Scientist: The surface our nanobody covers is a patch of helices and loops on L-aspartate dehydrogenase from Acinetobacter baumannii.

The target sequence is MKKLMMIGFGAMAAEVYAHLPQDLQLKWIVVPSRSIEKVQSQVSSDIQVISDIEQCDGTPDYVIEVAGQAAVKEHAQKVLAKGWTIGLISVGTLADSEFLVQLKQTAEKNDAHLHLLAGAIAGIDGISAAKEGGLQKVTYKGCKSPKSWKGSYAEQLVDLDHVSEPTVFFTGTAREAAMKFPANANVAATIALAGLGMDETMVELTVDPTINKNKHTIVAEGGFGQMTIELVGVPLPSNPKTSTLAALSVIRACRNSVEAIQI

The starting nanobody is QVQLVESGGGLVQAGGSLRLSCAASGSTDSIDVMGWYRQAPGKERELVAAIMLVTGSTYYADSVKGRFTISRDNAKNTVYLQMNSLKPEDTAVYYCAAQSAEDDRMYWGQGTQVTVSS

Folding the sequences together gives this model.
């Protein structure tokens, strides 16, 4: 029986907890101090609810982050300094190359490992593999309805009320896109880290009045040929702002931590 | 609701410096990115500099790299834009902006005029 530490206990974390593999037991939850009493009341007294990983009363076999970028900045280096392995869903913080270097050095020094999870997208393994044979171009295409773009920087670039056909209104680097459209920061960082980096990964954003579900498309070209991955995702029922696939990718990471065959 | 208050604009000679400030109030826990946009007469509003509040990661438009520096004081919910080596081309209304990463919701300040005389 392996022991899990979970950083965060919101809607995604609850979904992950409900679907943990039988051989992996949740033993520690890390949340802000203000949330400890509430979260402790929702879980078994056998689970230690803490606000700092230094308060952990044992040794986790795996750590999973499901809390957000602030939690990664607060806890990830401390986890790696303990020699522990951590899977991150909130990878947008790693667009900061100095922070990424710090985490890498800490992990190497302490024989720890950092797993970057795919989140709301797929094909990350293919992009990473393609890089070994020479990757020439990676483009992420985000497509949403006019209603979904309202209130964002898109209103400065396109007249959302008068779009009659699919229209590309933004083209830029992943770094620029993450700043102008920060809701895409985790997706942009994940694709960029697997491939060409934040400054060489291209982003196209499209408004399409004919769709009612968000669409993600990744196109990668290189020595291997060309790969296109298209995803039309659905929100997590318990939290409409979270992708179902993102929660499933965390569940997959948890299963891989205890399974003899890892895919 | 987020309210943004800018200060620090004005008239300056070419080669001079200005420091803009933007204080955020209200529901600031939801804000993930703050930055400065500018709009010159007859031009579209463009991003000048931005900072991710949690990570400290920054972005600068090519036209201002090396001359402008964005910084933050999270205790005061305030961001600053230090503008050095100002050029007449920097003349614009500068707007503070804040964004939520949850839904890309964007909040704007009222703007502050920066005028650089030759």
């Amino acid at each position: 029986m392996k022991k899990l530490m979970m950083i965060g206990f919101g809607a995604m974390a609850a979904e992950v907890y409900a679907h943990l593999p039988q051989d992996l037991q949740l033993k520690w939850i890390v949340v802000p101090s203000r949330s400890i009493e509430k979260v402790q009341s929702q879980v078994s007294s056998d689970i230690q609810v803490i606000s700092d990983i230094e308060q952990c009363d044992g040794t986790p076999d795996y750590v999973i982050e499901v809390a957000g970028q602030a939690a990664v900045k607060e806890h990830a280096q401390k986890v790696l300094a303990k020699g522990w392995t951590i899977g991150l869903i909130s990878v947008g913080t790693l667009a900061d190359s100095e922070f990424l270097v710090q985490l890498k050095q800490t992990a190497e020094k302490n024989d720890a490992h950092l797993h970057l999870l795919a989140g709301a997208i797929a094909g990350i393994d293919g992009i990473s593999a393609a890089k070994e044979g020479g990757l020439q171009k990676v483009t992420y295409k985000g497509c949403k309805s006019p209603k979904s773009w309202k209130g964002s920087y898109a209103e400065q670039l396109v007249d959302l009320d008068h779009v009659s056909e699919p229209t590309v209104f933004f083209t830029g680097t992943a770094r620029e896109a993450a700043m102008k459209f920060p809701a895409n920061a985790n997706v942009a960082a994940t694709i960029a880290l697997a491939g060409l980096g934040m400054d060489e990964t291209m982003v196209e954003l499209t408004v399409d009045p004919t769709i009612n579900k968000n669409k993600h498309t990744i196109v990668a070209e290189g020595g291997f040929g060309q790969m296109t991955i298209e995803l039309v995702g659905v929100p997590l029922p318990s939290n409409p702002k979270t992708s179902t696939l993102a929660a499933l990718s965390v569940i997959r990471a948890c299963r891989n931590s205890v399974e003899a065959i890892q895919i | 609701q987020v309210q943004l208050v800018e200060s620090g604009g004005g008239l300056v000679q070419a080669g001079g410096s200005l420091r803009l400030s933007c204080a955020a109030s209200g529901s600031t826990d939801s804000i993930d990115v703050m930055g400065w946009y500018r709009q010159a007469p007859g031009k579209e509003r463009e991003l000048v500099a931005a900072i991710m509040l949690v990570t400290g990661s920054t972005y600068y438009a090519d036209s201002v790299k090396g001359r402008f520096t964005i910084s933050r004081d999270n205790a005061k919910n305030t961001v600053y834009l230090q503008m050095n080596s100002l050029k007449p081309e920097d003349t614009a209304v500068y707007y503070c902006a804040a964004q939520s990463a949850e839904d890309d919701r964007m909040y704007w300040g009222q703007g502050t005029q920066v005028t650089v005389s030759s």

Numbering runs sequentially along each chain, not by an antibody scheme. What are we judging mutations on?

Colleague: Every structure and binding outcome here is computed, not measured. Each step mutates the incumbent, the best design so far, and is compared with it.

Scientist: Take T58S in the binder's CDR2, where threonine only grazes target M179. Stronger binder, weaker binder, or no change?

Colleague: Essentially no predicted change, so we keep the starting design. Serine grazes M179 too, suggesting the methyl group contributes little.

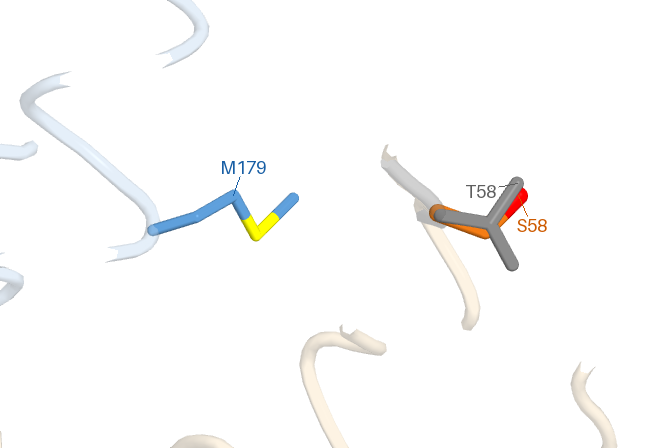
T58S beside target M179, with the old side chain gray, the new one orange and target residues blue. The close-ups each come from a single predicted structure, whose polar contacts are dashed; the text counts only contacts that most of the models share.

Scientist: In CDR3, Q99 hydrogen-bonds to the backbone of target K180 and rests against P182. How does Q99E bind by comparison?

Colleague: Far more weakly, the model predicts, and it finds no reliable pose. Glutamine's amide probably donates to the backbone carbonyl, which a charged glutamate cannot do.

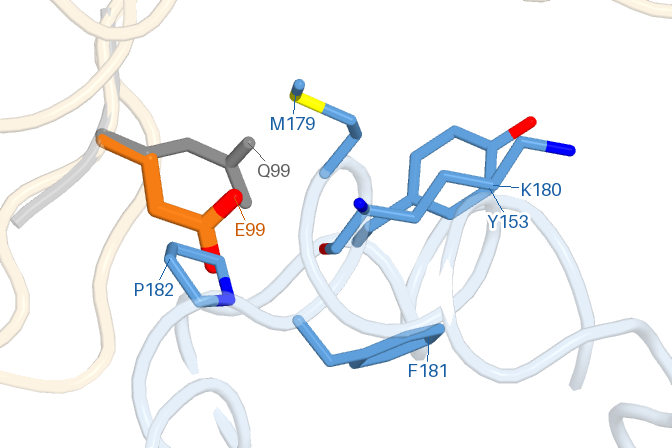
Q99E laid onto the earlier design's pose, near target K180 and P182.

Scientist: CDR2's S57 brushes target D96 and M179, while CDR3's E102 forms a salt bridge with target K241. Does S57A with E102W help or hurt?

Colleague: It hurts predicted binding, and the pose becomes uncertain. Losing the charge pair is a plausible cause, but the two mutations can't be separated.

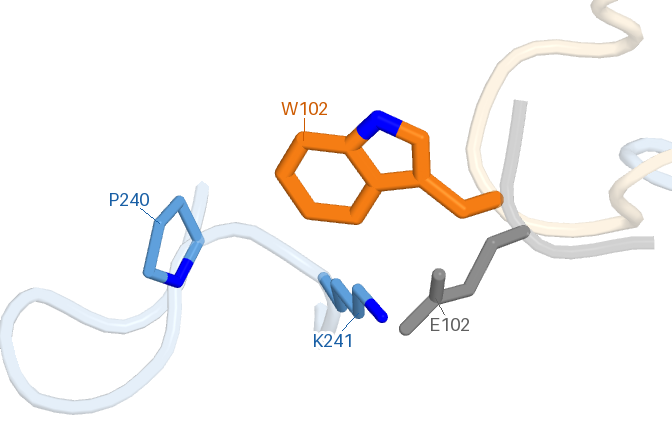
E102W near target P240 and K241.

Scientist: Now S57Y with S100A, at a CDR3 serine that just reaches target P182. Does the modelled complex tighten or loosen?

Colleague: It loosens, with no dependable pose. Tyrosine might crowd the interface, or S100 might support its loop; the contacts don't settle it.

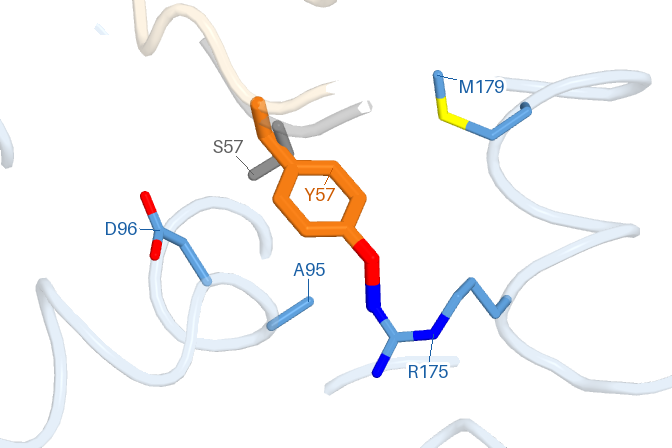
S57Y near target D96, R175 and M179.

Scientist: Back to the glutamine that bonds to target K180's backbone. Is Q99L stronger, weaker or unchanged?

Colleague: Much weaker in the prediction, and not confidently placed. Leucine could in principle lie against proline but offers no hydrogen bond, so nonpolar contact alone seems insufficient.

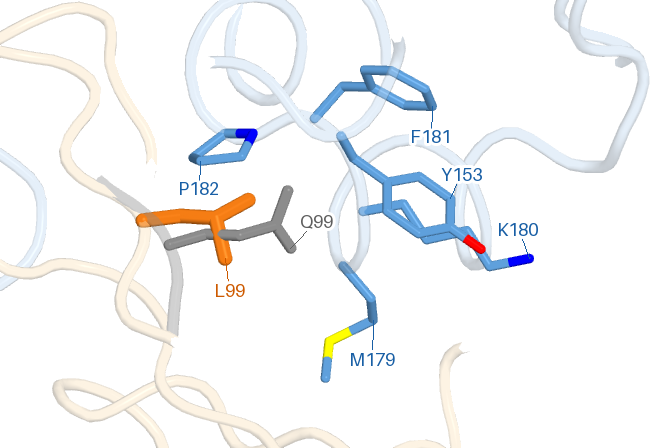
Q99L near target K180, F181 and P182.

Scientist: CDR2's Y59 lies against target E176 and M179. How does Y59F compare?

Colleague: It is expected to bind about as well, and the incumbent stands. Phenylalanine keeps both contacts, so the hydroxyl looks dispensable.

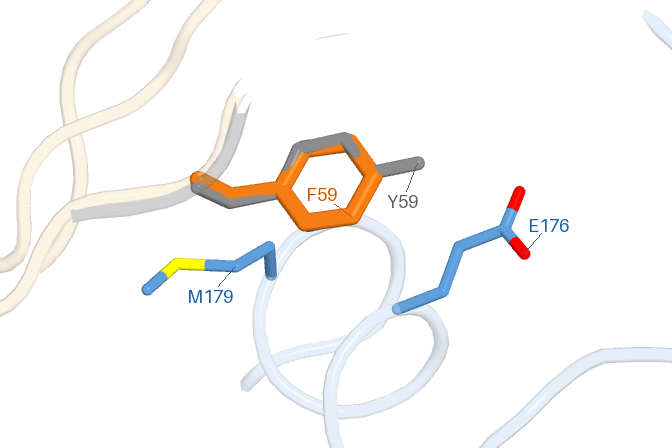
Y59F beside target E176 and M179.

Scientist: And does Y59A, removing that ring from E176 and M179, help or hurt?

Colleague: It hurts badly in the model, leaving no trustworthy pose. Alanine is probably too short to cover the target's hydrophobic methionine.

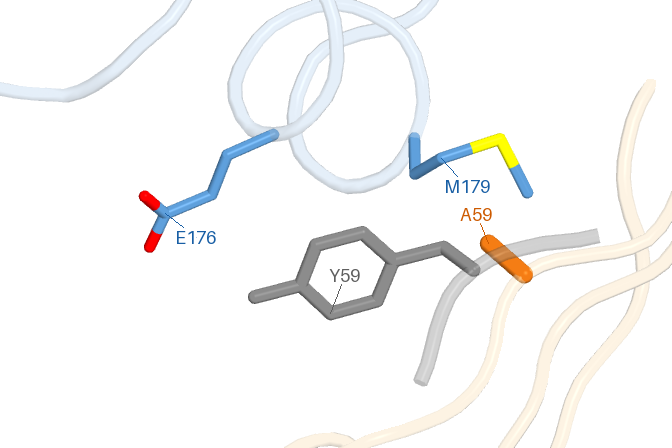
Y59A beside target E176 and M179.

Scientist: CDR2's T55 sits against target K73 and T93, and CDR3's A101 against P182. Does T55S with A101G tighten or loosen things?

Colleague: It tightens the computed complex, and this becomes the incumbent. S55 keeps the T93 contact and makes a backbone hydrogen bond with K73, while G101 only skims P182 and A183. Smaller residues may let the loops settle better, though neither mutation can take the credit alone.

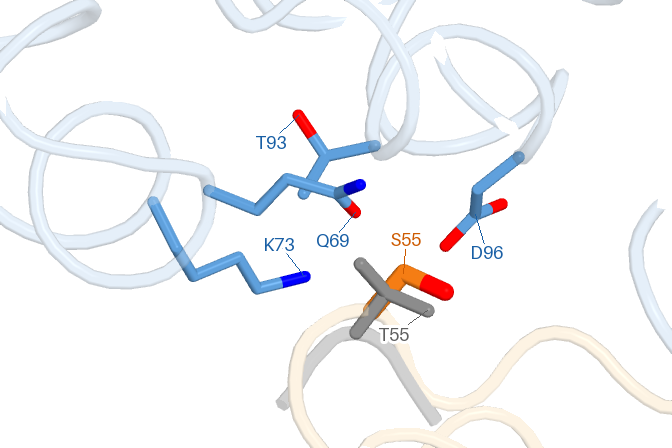
T55S among target Q69, K73, T93 and D96.

Scientist: With those carried forward, Y59L replaces the ring over target E176 and M179. Stronger, weaker or the same?

Colleague: Stronger, by prediction, so it joins the incumbent. Leucine packs against M179, though not E176 in this model. Alongside phenylalanine and alanine, that suggests the site needs hydrophobic bulk, with a branched side chain fitting better than a ring.

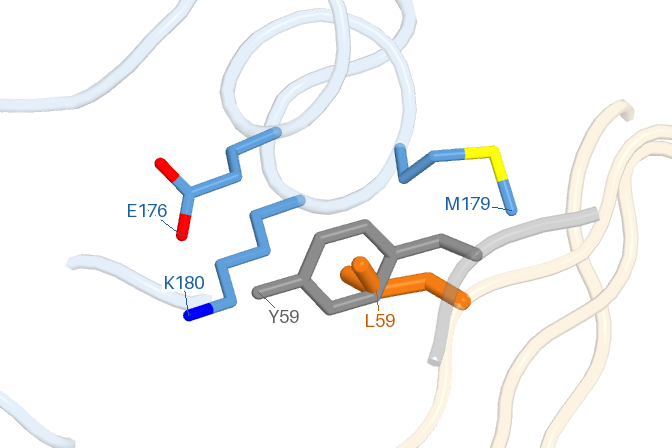
Y59L near target E176, M179 and K180.

Scientist: CDR3's D104 contacts target F181 and A183, and hydrogen-bonds to the A183 backbone. How does D104Q bind?

Colleague: Far more weakly than the incumbent, according to the model. Glutamine touches W149, S152 and A183 and bonds to N184, but loses F181 and the backbone bond. The longer side chain seems to overshoot, and its new contacts don't compensate.

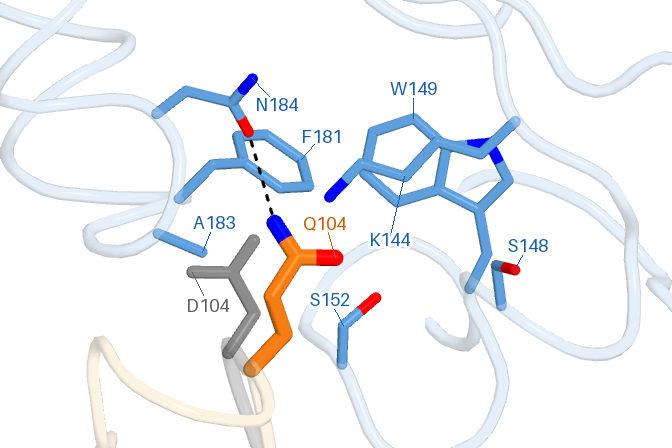
D104Q among target W149, S152, F181, A183 and N184.

Scientist: M106 in CDR3 makes a backbone-to-backbone hydrogen bond with target G151 and leans on S152 and Y153. Does M106G help or hurt?

Colleague: It hurts the predicted binding. The backbone bond survives but the packing goes, so the side chain apparently matters too. Glycine may also make the loop floppier.

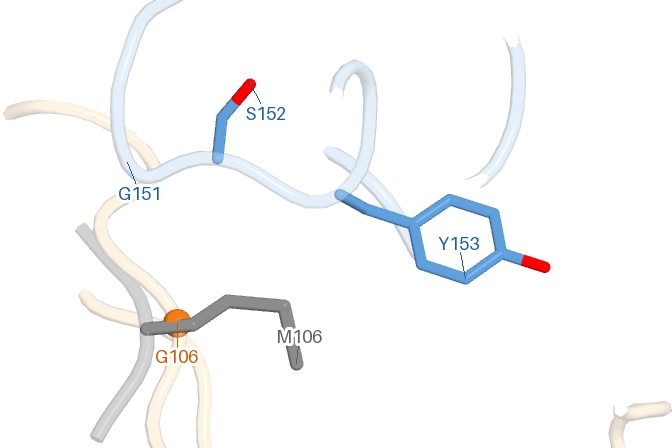
M106G beside target G151, S152 and Y153.

Scientist: What about S57V alone, at the serine brushing target D96 and M179? Tighter or looser?

Colleague: Neither; the modelled strength is about the same, so it isn't kept. Valine settles against D96, and binder M52 picks up target A178. Extra contact evidently needn't mean extra affinity.

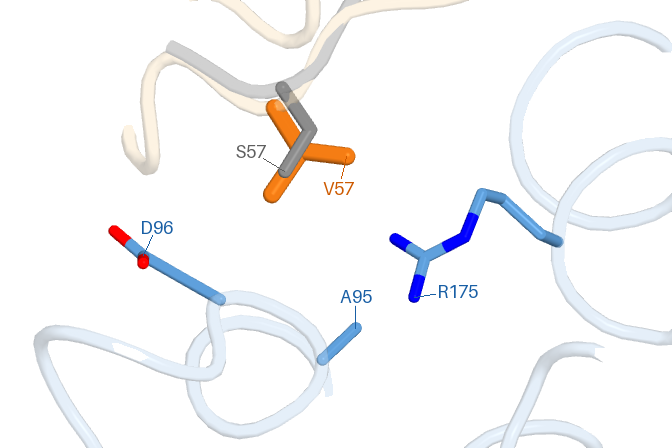
S57V near target A95, D96 and R175.

Scientist: Q99Y changes the glutamine at target K180 and P182. Stronger, weaker or no different?

Colleague: Predicted to be far weaker, without a credible pose. Tyrosine can donate a hydrogen bond, but probably from the wrong distance. All three replacements point to a need for both glutamine's donor and its shape.

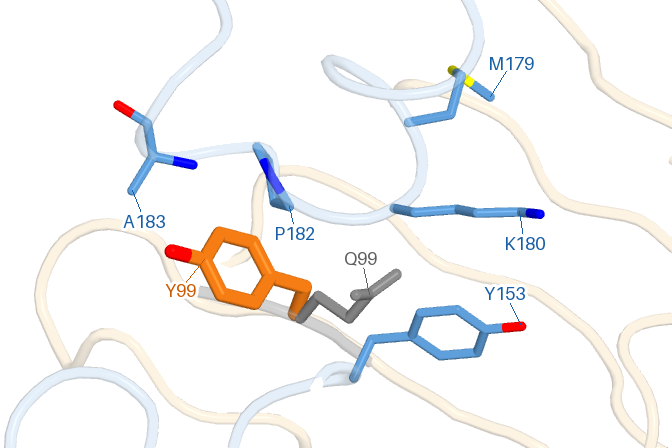
Q99Y laid onto the earlier design's pose, near target K180 and P182.

Scientist: How does T58F compare, at the threonine that grazes target M179?

Colleague: Its computed binding roughly matches the incumbent's, and it isn't adopted. Even phenylalanine hardly reaches M179, so this position probably faces mostly away from the target.

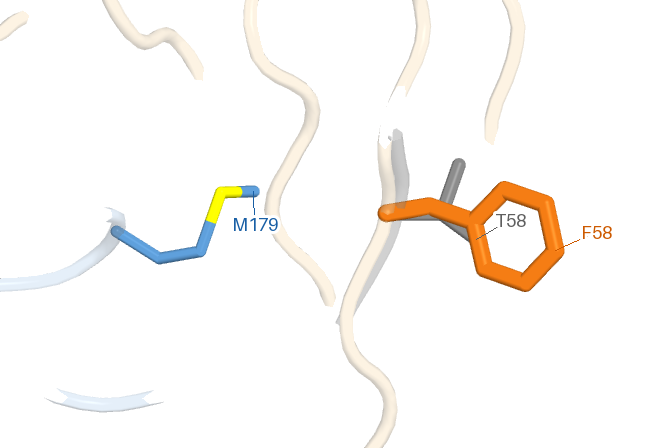
T58F near target M179.

Scientist: CDR3's R105 rests on target G151. Does R105L help or hurt?

Colleague: It hurts greatly in the prediction. Leucine still rests on G151, so the contacts don't explain the loss. Arginine's charge or an influence on loop shape might matter, but that is conjecture.

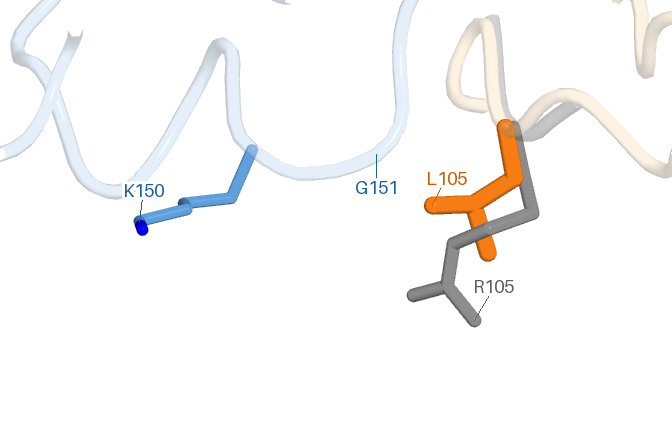
R105L beside target K150 and G151.

Scientist: In the incumbent's model, S55 now only lightly touches target K73 and D96. Does S55D tighten or loosen the complex?

Colleague: The modelled complex loosens sharply, and its pose is unreliable. Aspartate could in principle pair with K73, but repulsion from D96, or too little room, may outweigh that.

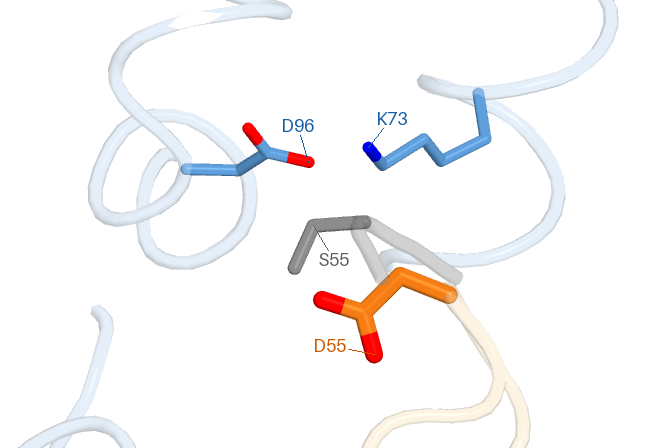
S55D near target K73 and D96.

Scientist: Then D104N, at the aspartate that contacts target F181 and bonds to the A183 backbone. Stronger, weaker or unchanged?

Colleague: Stronger in the model, making it the new incumbent. Asparagine keeps the F181 and A183 contacts and the backbone bond, and adds a hydrogen bond to N184. Glutamine also reached N184 but gave up that backbone bond, so the gain seems to need an amide at aspartate's length.

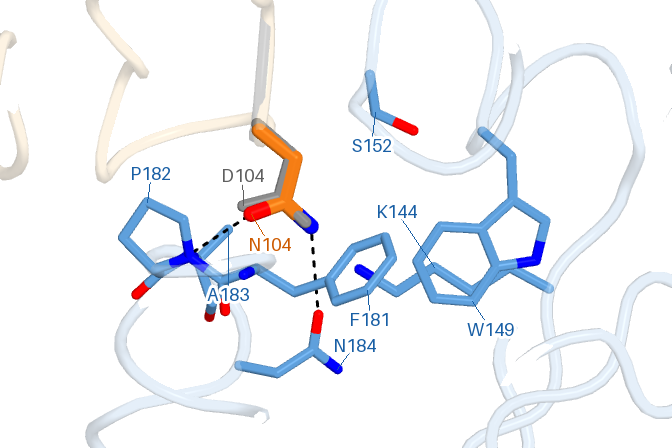
D104N among target F181, P182, A183 and N184.

Scientist: Which design comes out best overall?

Colleague: The one carrying T55S, Y59L, A101G and D104N. It is predicted to bind far better than the start, with a confidently modelled interface.

Its sequence is QVQLVESGGGLVQAGGSLRLSCAASGSTDSIDVMGWYRQAPGKERELVAAIMLVSGSTLYADSVKGRFTISRDNAKNTVYLQMNSLKPEDTAVYYCAAQSGEDNRMYWGQGTQVTVSS

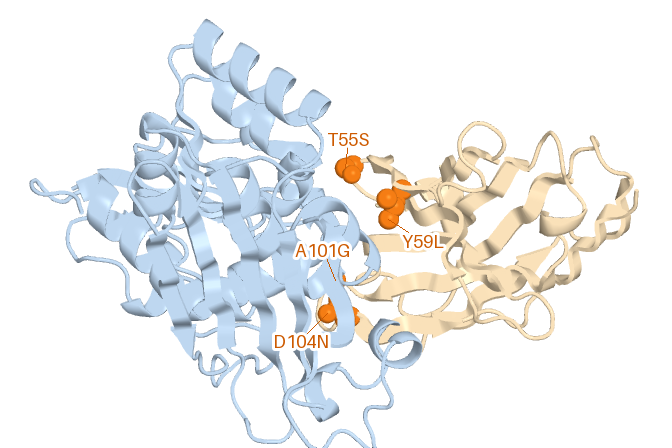
The whole final complex, with the target pale blue, the binder pale orange and side chains that differ from the start as orange spheres.

Scientist: So what does this target want from a binder?

Colleague: The predictions favor a close fit along target residues M179 to N184. That means glutamine at binder position 99 for the K180 backbone, asparagine at 104 for A183 and N184, and a substantial hydrophobic residue at 59 over M179, with leucine the best tried. They also favor keeping M106 against target S152 and Y153, and R105, for unclear reasons.

Serine at 55 and glycine at 101 are favored as a pair. Binder E102 and D103 both form salt bridges with target K241 in the final model, though neither is tested alone. Position 58 looks tolerant, and 57 accepts valine.

What to avoid, on these predictions, is replacing Q99, lengthening 104, stripping 59 or 106 of their bulk, swapping R105 for leucine, or putting a negative charge at 55 beside target D96.